Client: A leucine in one of the target's loops offers its backbone to the nanobody's CDR3, while a binder phenylalanine leans on it. The target is a gammaproteobacterial RNA-binding S4 domain-containing protein.

Target: MAESVRLDRWLWAARFFKTRRLAVDAIKGGKVDVDGVRAKPARAVRAGNRLLIRKGPQTFEVDVEGLAEQRGPAPQAEALYTETDASVRA

Starting nanobody: EVQLQESGGGLVQAGGSLRLSCAASGRTFSIAAMGWFRQAPGKEREFVAEIIVRGGSTYYADSVKGRFTISRDNAKNTVYLQMNSLKPEDTAVYYCAAILRGGFIQYYWGQGTQVTVSS

Structure prediction before any mutation:
């Protein structure tokens, strides 16, 4: 079985939100889809998943490249995902 | 299953320059990021610089900003650390590091290369 991390923890580790609570609130507010489906905070995230993250006026579309349970420095966080071409153009 | 080979270390006077190289082999298609850490005697290994393979974004420790430059060549499997304006406090073993995509973040390490900066 592929390794996984909770969506709320992954979003925090990847630095999309400053705290896990903010990540949880965004997910509960319908701001995060995993593979095209509205997700819950405990949704298992694996490499290869595609996330849509609505954060204020911006929407990020990212492919999950790696996993982390803790929030590290920004370079480690950026290694967790790759933004899609559609997201970069927006 | 990634092997990292550092080279380019040595002895240099303060104010001088060195260029470190790190060649990756093995499962290099899975590399998400490569970088450099260093460890001085009696100290913990510390982050120096990193480059993200996709997009080429670079990151530096505050202590080396403006003096060190990380780059990746056309071969995509080799990274360099250009170290300018070297200081005695830069003396350390420099380790190449790689992060592979697909699983939990884990650094894979090279054997290290000694850089000694004399005053």
């Amino acid at each position: 079985m592929a390794e996984s991390v909770r969506l709320d923890r992954w979003l925090w580790a990847a630095r999309f939100f400053k705290t896990r609570r903010l990540a949880v609130d965004a997910i509960k507010g319908g701001k995060v889809d995993v593979d095209g489906v509205r997700a819950k905070p405990a949704r298992a995230v694996r490499a290869g998943n595609r996330l849509l993250i609505r954060k204020g006026p911006q929407t990020f579309e990212v492919d999950v490249e790696g996993l982390a349970e803790q929030r590290g420095p920004a370079p480690q966080a950026e290694a967790l995902y790759t933004e899609t071409d559609a997201s970069v153009r927006a | 299953e990634v092997q990292l080979q550092e080279s380019g270390g040595g002895l240099v006077q303060a104010g001088g320059s060195l260029r470190l190289s790190c060649a990756a082999s093995g499962r290099t298609f899975s590399i998400a990021a490569m970088g450099w850490f260093r460890q001085a005697p009696g100290k913990e290994r510390e982050f120096v610089a990193e480059i993200i393979v996709r997009g080429g974004s670079t990151y530096y420790a505050d202590s080396v900003k403006g003096r060190f430059t990380i780059s990746r060549d056309n071969a995509k499997n080799t990274v360099y650390l250009q170290m300018n304006s070297l200081k005695p406090e830069d003396t350390a073993v420099y380790y190449c590091a790689a992060i592979l995509r697909g699983g939990f973040i884990q650094y894979y390490w090279g054997q290290g290369t000694q850089v000694t900066v004399s005053s």

Consultant: That is target L67, numbering each chain sequentially. CDR3 follows its loop and reaches the helix spanning P75 to L80, which CDR2 also touches. Every structure and binding effect here is predicted by computation, not measured. Each trial mutates the template, the best binder so far.

Client: The first trial is I52->L with S57->R, in CDR2. I52 rests against target E78; S57 has no steady partner.

Consultant: The pair is predicted to bind more tightly and becomes the template. L52 touches target A79 as well as E78, and R57 forms a salt bridge with E78. Either could explain the gain.

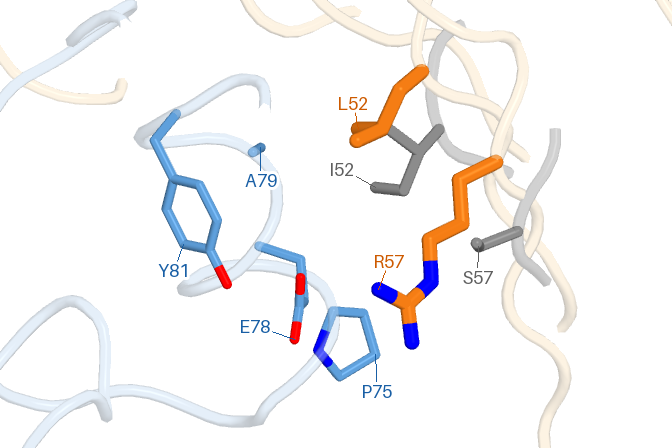
I52->L and S57->R near target E78 and A79, with old side chains gray, new ones orange and target residues blue. These views use one predicted model apiece and draw its polar contacts as dashes; the text follows the consensus of the predictions, so the two can differ.

Client: What about F29->D with F104->Y? F29, in CDR1, makes no lasting contact; F104, in CDR3, lies against target E3, V5, L67, A68 and E69.

Consultant: Predicted binding is about the same, so the template stays. D29 finds no partner. Y104 keeps the ring's contacts and adds hydrogen bonds to target E69 and the S4 backbone.

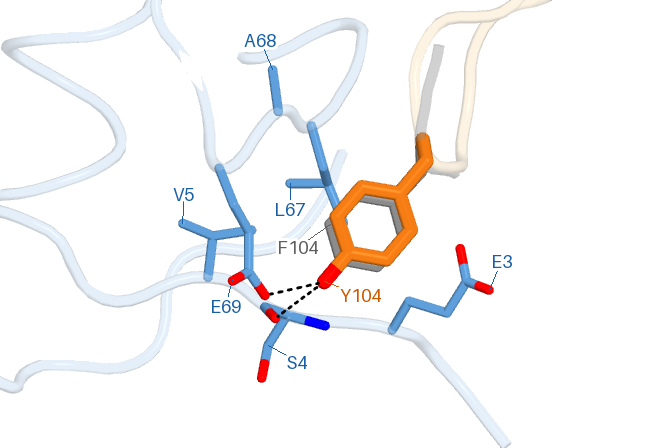
F104->Y beside target S4, L67 and E69.

Client: And F104->Y with L52->K and G55->R? L52 touches target E78 and A79; G55 has no regular contact.

Consultant: Predicted binding is weaker. Yet K52 hydrogen-bonds to the target backbone at E78 and Y81, R55 pairs with D85, and Y104 behaves as before. These contacts don't explain the loss.

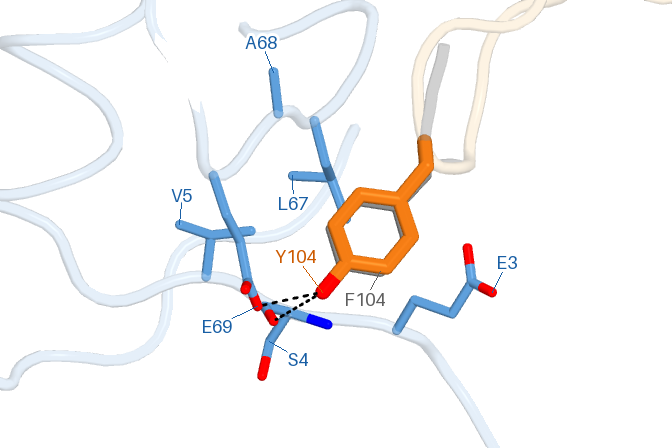
F104->Y among target E3, V5 and E69.

Client: Take Y59->R, I99->F and Y107->D. Y59 meets target P75 and E78, I99 grazes A79, and Y107 hydrogen-bonds to Q76.

Consultant: The set is predicted to destabilize the complex greatly, leaving no reliable binding geometry. All three face the target helix, so the cause can't be singled out.

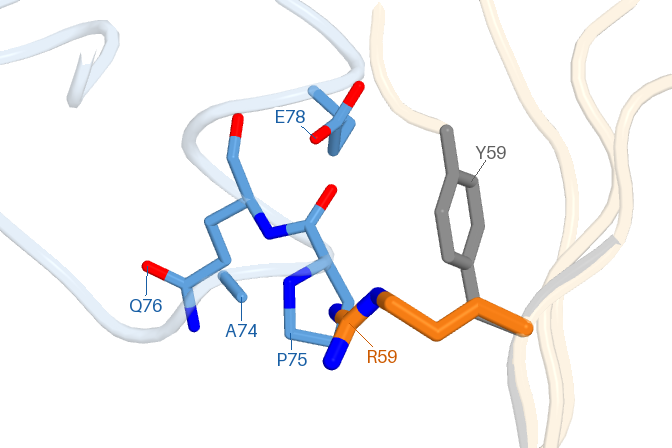
Y59->R overlaid on the template's pose near target P75 and E78.

Client: How about G103->D, F104->N and Y107->W? G103 bonds backbone to backbone with target L67, F104 covers the patch around it, and Y107 touches Q76.

Consultant: This variant is predicted to bind far more weakly and cannot be placed with confidence. Losing glycine's flexibility or the ring's packing could each contribute.

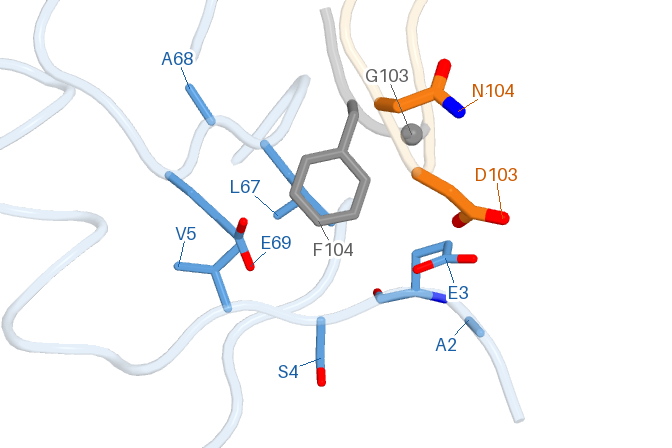
G103->D and F104->N overlaid on the template's pose near target V5 and L67.

Client: What does F104->Y do alone, at the patch around target V5 and L67?

Consultant: Predicted binding is essentially unchanged, and F104 stays. The hydrogen bonds to target S4 and E69 reappear, perhaps only replacing those the groups would make with water.

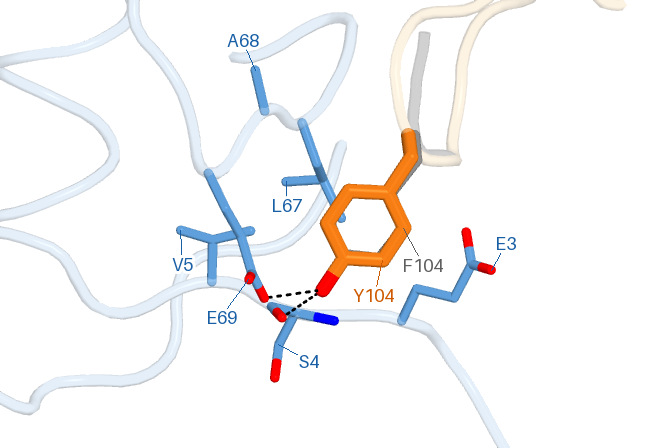
F104->Y with target S4, V5 and E69.

Client: Consider F104->W, I105->V and Y107->Q. Beside F104's patch, I105 bonds to the target L67 backbone and touches L80; Y107 meets Q76.

Consultant: Predicted binding is much weaker, with no dependable pose. A larger ring beside a shorter side chain may fit poorly, though Y107's ring is lost too.

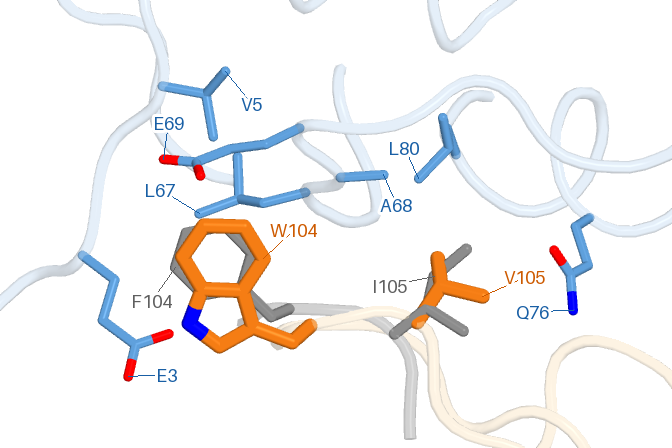
F104->W and I105->V near target L67 and L80.

Client: And R54->Y, F104->M and I105->M? R54 forms a salt bridge with target E65, while the others flank L67.

Consultant: These are predicted to destabilize the complex severely, and its arrangement becomes uncertain. Methionines are hydrophobic but flexible, so may pack less well, and a charge pair also goes.

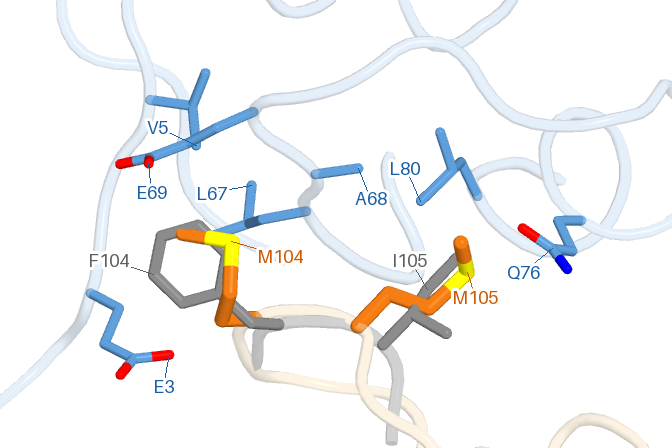
F104->M and I105->M around target V5, L67 and L80.

Client: Suppose Y59->K, G103->M and F104->L. Y59 hydrogen-bonds to target E78; G103 and F104 hold L67.

Consultant: Binding is predicted to be far weaker, without a trustworthy pose. The CDR3 tip may be disrupted, but no mutation is isolated.

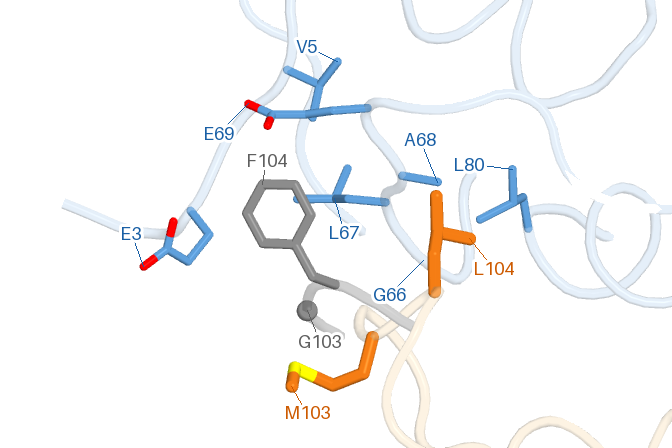
G103->M and F104->L overlaid on the template's pose near target G66 and L67.

Client: Now L52->K and G55->R with R57->N. L52 touches target E78 and A79, G55 is free, and R57 pairs with E78.

Consultant: Predicted binding is stronger, making this the template. K52 bonds to the target backbone at E78 and Y81, R55 lies against T82 and T84, and N57 brushes T82 and E83. Lysine suits the exposed carbonyls at a helix's end. K52 and R55 fared worse alongside R57 and Y104; since Y104 alone is neutral, removing R57 may relieve crowded positive charges.

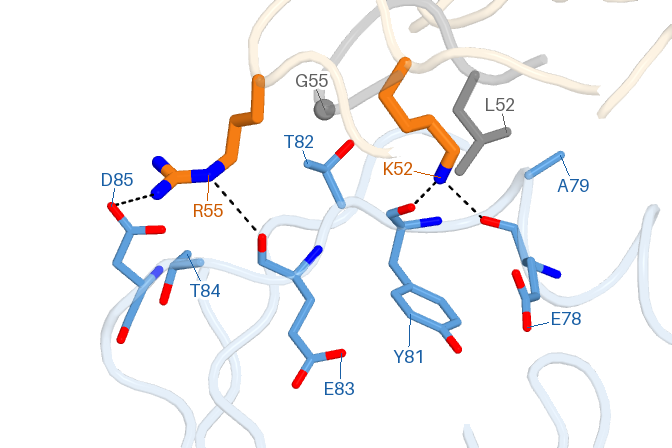
L52->K and G55->R near target E78, Y81, T82 and T84.

Client: What about Y59->R alone? Y59 now just leans on target E78.

Consultant: It is predicted to stabilize the complex and is carried forward. R59 forms a salt bridge with target E78 and hydrogen-bonds to the P75 backbone. It plausibly supplies the charge partner E78 lost with R57.

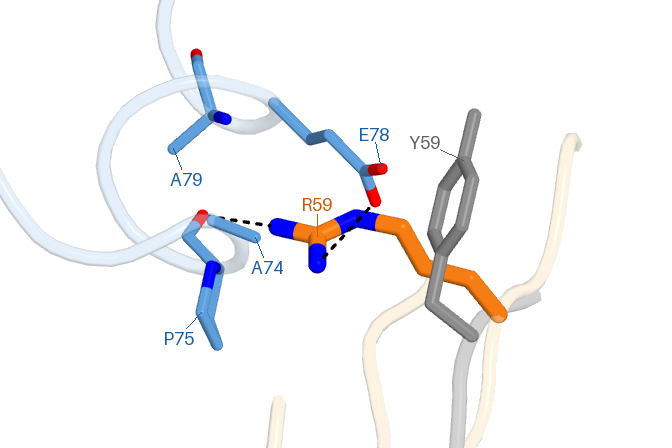
Y59->R beside target P75 and E78.

Client: Take N57->L, I99->L and Y107->H. In this template N57 hydrogen-bonds to the target E83 backbone, I99 touches A79, and Y107 touches Q76.

Consultant: The variant is predicted to bind much more weakly, with no credible pose. Leucine's side chain cannot hydrogen-bond like asparagine's, but the CDR3 mutations may matter as much.

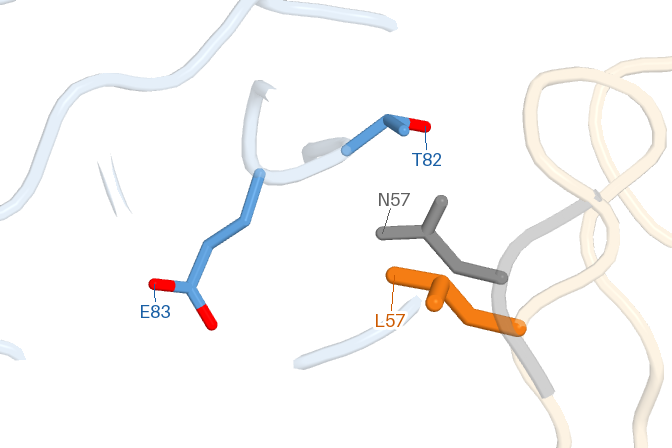
N57->L near target T82 and E83.

Client: And G103->S? The glycine's backbone bonds to target L67.

Consultant: Predicted binding is far weaker. The binder shifts, S103 loses the L67 bond, and I99 leaves target A79. The loop probably needs a backbone shape or close approach that glycine allows.

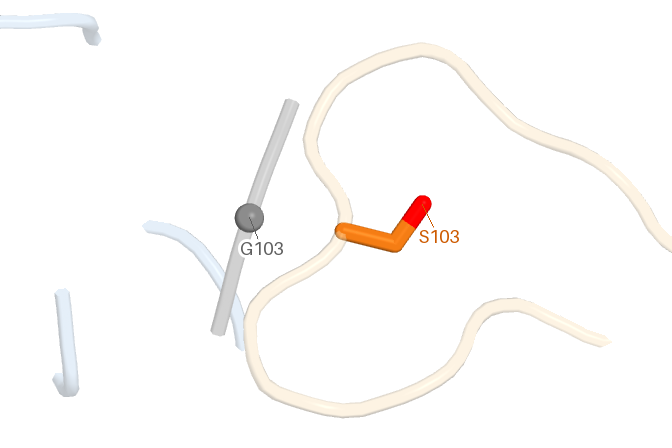
G103->S, with the old binder overlaid on the new pose and no target residue near enough to draw.

Client: How does R101->K fare? R101, in CDR3, lies along target E65 and forms a salt bridge with it.

Consultant: It is predicted to destabilize the complex greatly. K101 keeps the charge but hardly reaches E65, suggesting that arginine's length and broad guanidinium group matter.

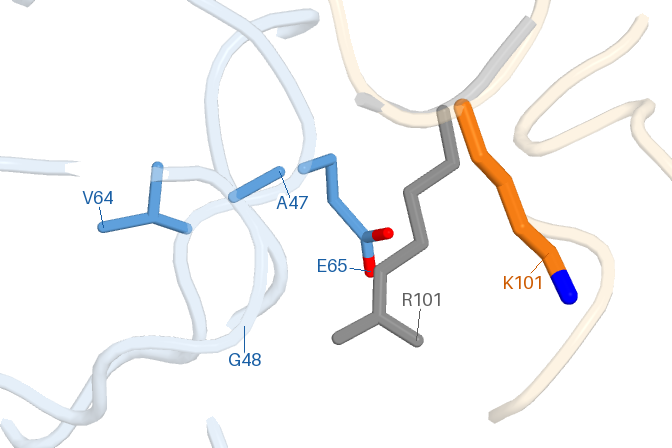
R101->K near target V64 and E65.

Client: What about Y107->S? The ring rests on target Q76.

Consultant: It is predicted to bind more weakly. S107 has no steady contact, and binder R59 loses its bond to target P75. The ring may help seat the binder against the helix.

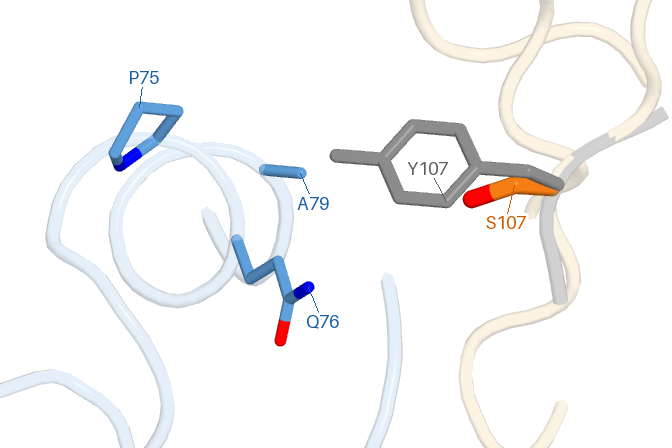
Y107->S near target P75, Q76 and A79.

Client: And G102->I? G102 shares a backbone hydrogen bond with target E65.

Consultant: Predicted binding is much weaker, and no convincing pose emerges. A branched side chain probably obstructs the close backbone pairing.

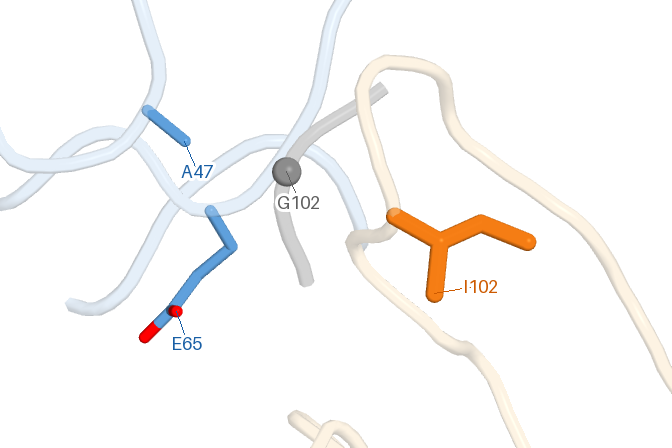
G102->I overlaid on the template's pose near target A47 and E65.

Client: Consider N57->R, R59->F and I99->A. N57 holds the target E83 backbone, R59 grips P75 and E78, and I99 touches A79.

Consultant: Together they are predicted to destabilize the complex severely, leaving its geometry unresolved. Losing R59's salt bridge, shrinking I99 or crowding positive charges again could each be responsible.

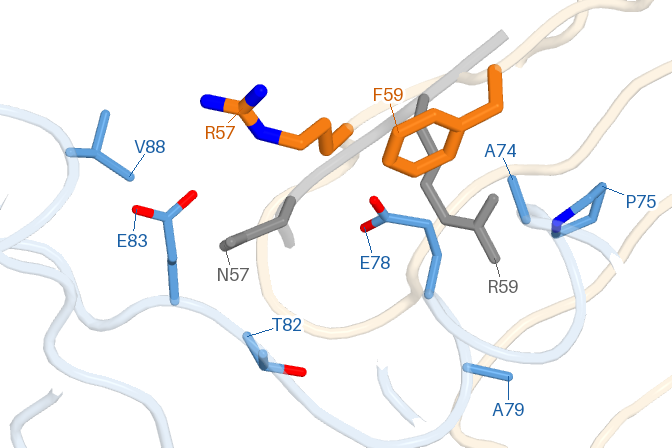
N57->R and R59->F near target P75, E78 and E83.

Client: How about R55->G, R59->Y and G103->V? R55 touches target T82 and T84, R59 pairs with E78, and G103 bonds to L67.

Consultant: The variant is predicted to bind far more weakly, with no reliable placement. The first two restore starting residues, but V103 is the likelier cause, given how poorly serine fares there.

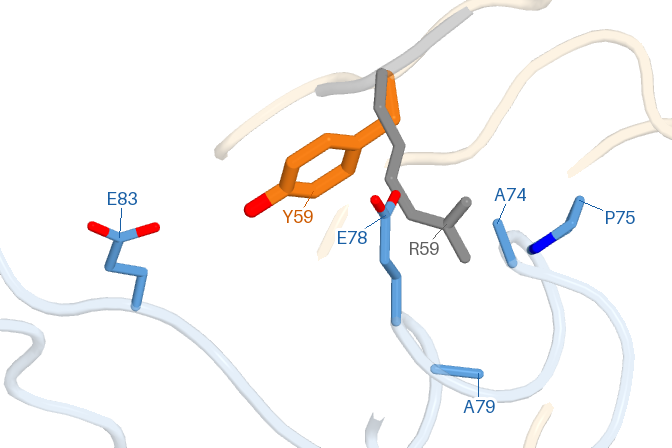
R59->Y overlaid on the template's pose near target P75 and E78.

Client: Which design is best overall?

Consultant: The template carrying I52->K, G55->R, S57->N and Y59->R, all in CDR2. Its predicted binding is far stronger than the starting design's, though the modelled interface is only moderately certain.

Final nanobody: EVQLQESGGGLVQAGGSLRLSCAASGRTFSIAAMGWFRQAPGKEREFVAEIKVRRGNTRYADSVKGRFTISRDNAKNTVYLQMNSLKPEDTAVYYCAAILRGGFIQYYWGQGTQVTVSS

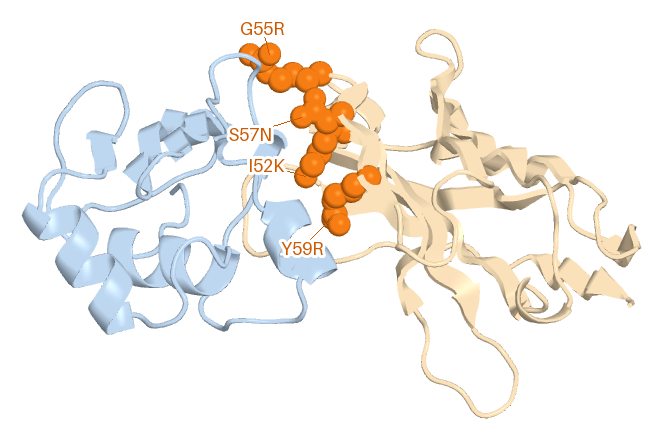
The whole final complex, target pale blue and binder pale orange, with side chains that differ from the start as orange spheres.

Client: So what does this target want?

Consultant: Along the target's E65 to L67 loop, the predictions favor close backbone pairing through binder G102, G103 and I105, with arginine at 101 for E65. At binder 104, phenylalanine or tyrosine suits the patch around target V5 and L67; other residues there fare badly, but appear only in combinations.

Along the target helix, they favor binder R59 for E78, the Y107 ring for Q76, and retaining hydrophobic F47 and I99 against P75 and A79. At the helix's end and beyond, binder K52, R55 and N57 are favored as a group, offering backbone hydrogen bonds and packing, although R55 sits near the like-charged target R50.

The predictions argue against replacing either CDR3 glycine at 102 and 103, swapping R101 for lysine, shrinking Y107 and, more tentatively, putting arginine at 57 beside K52 and R55.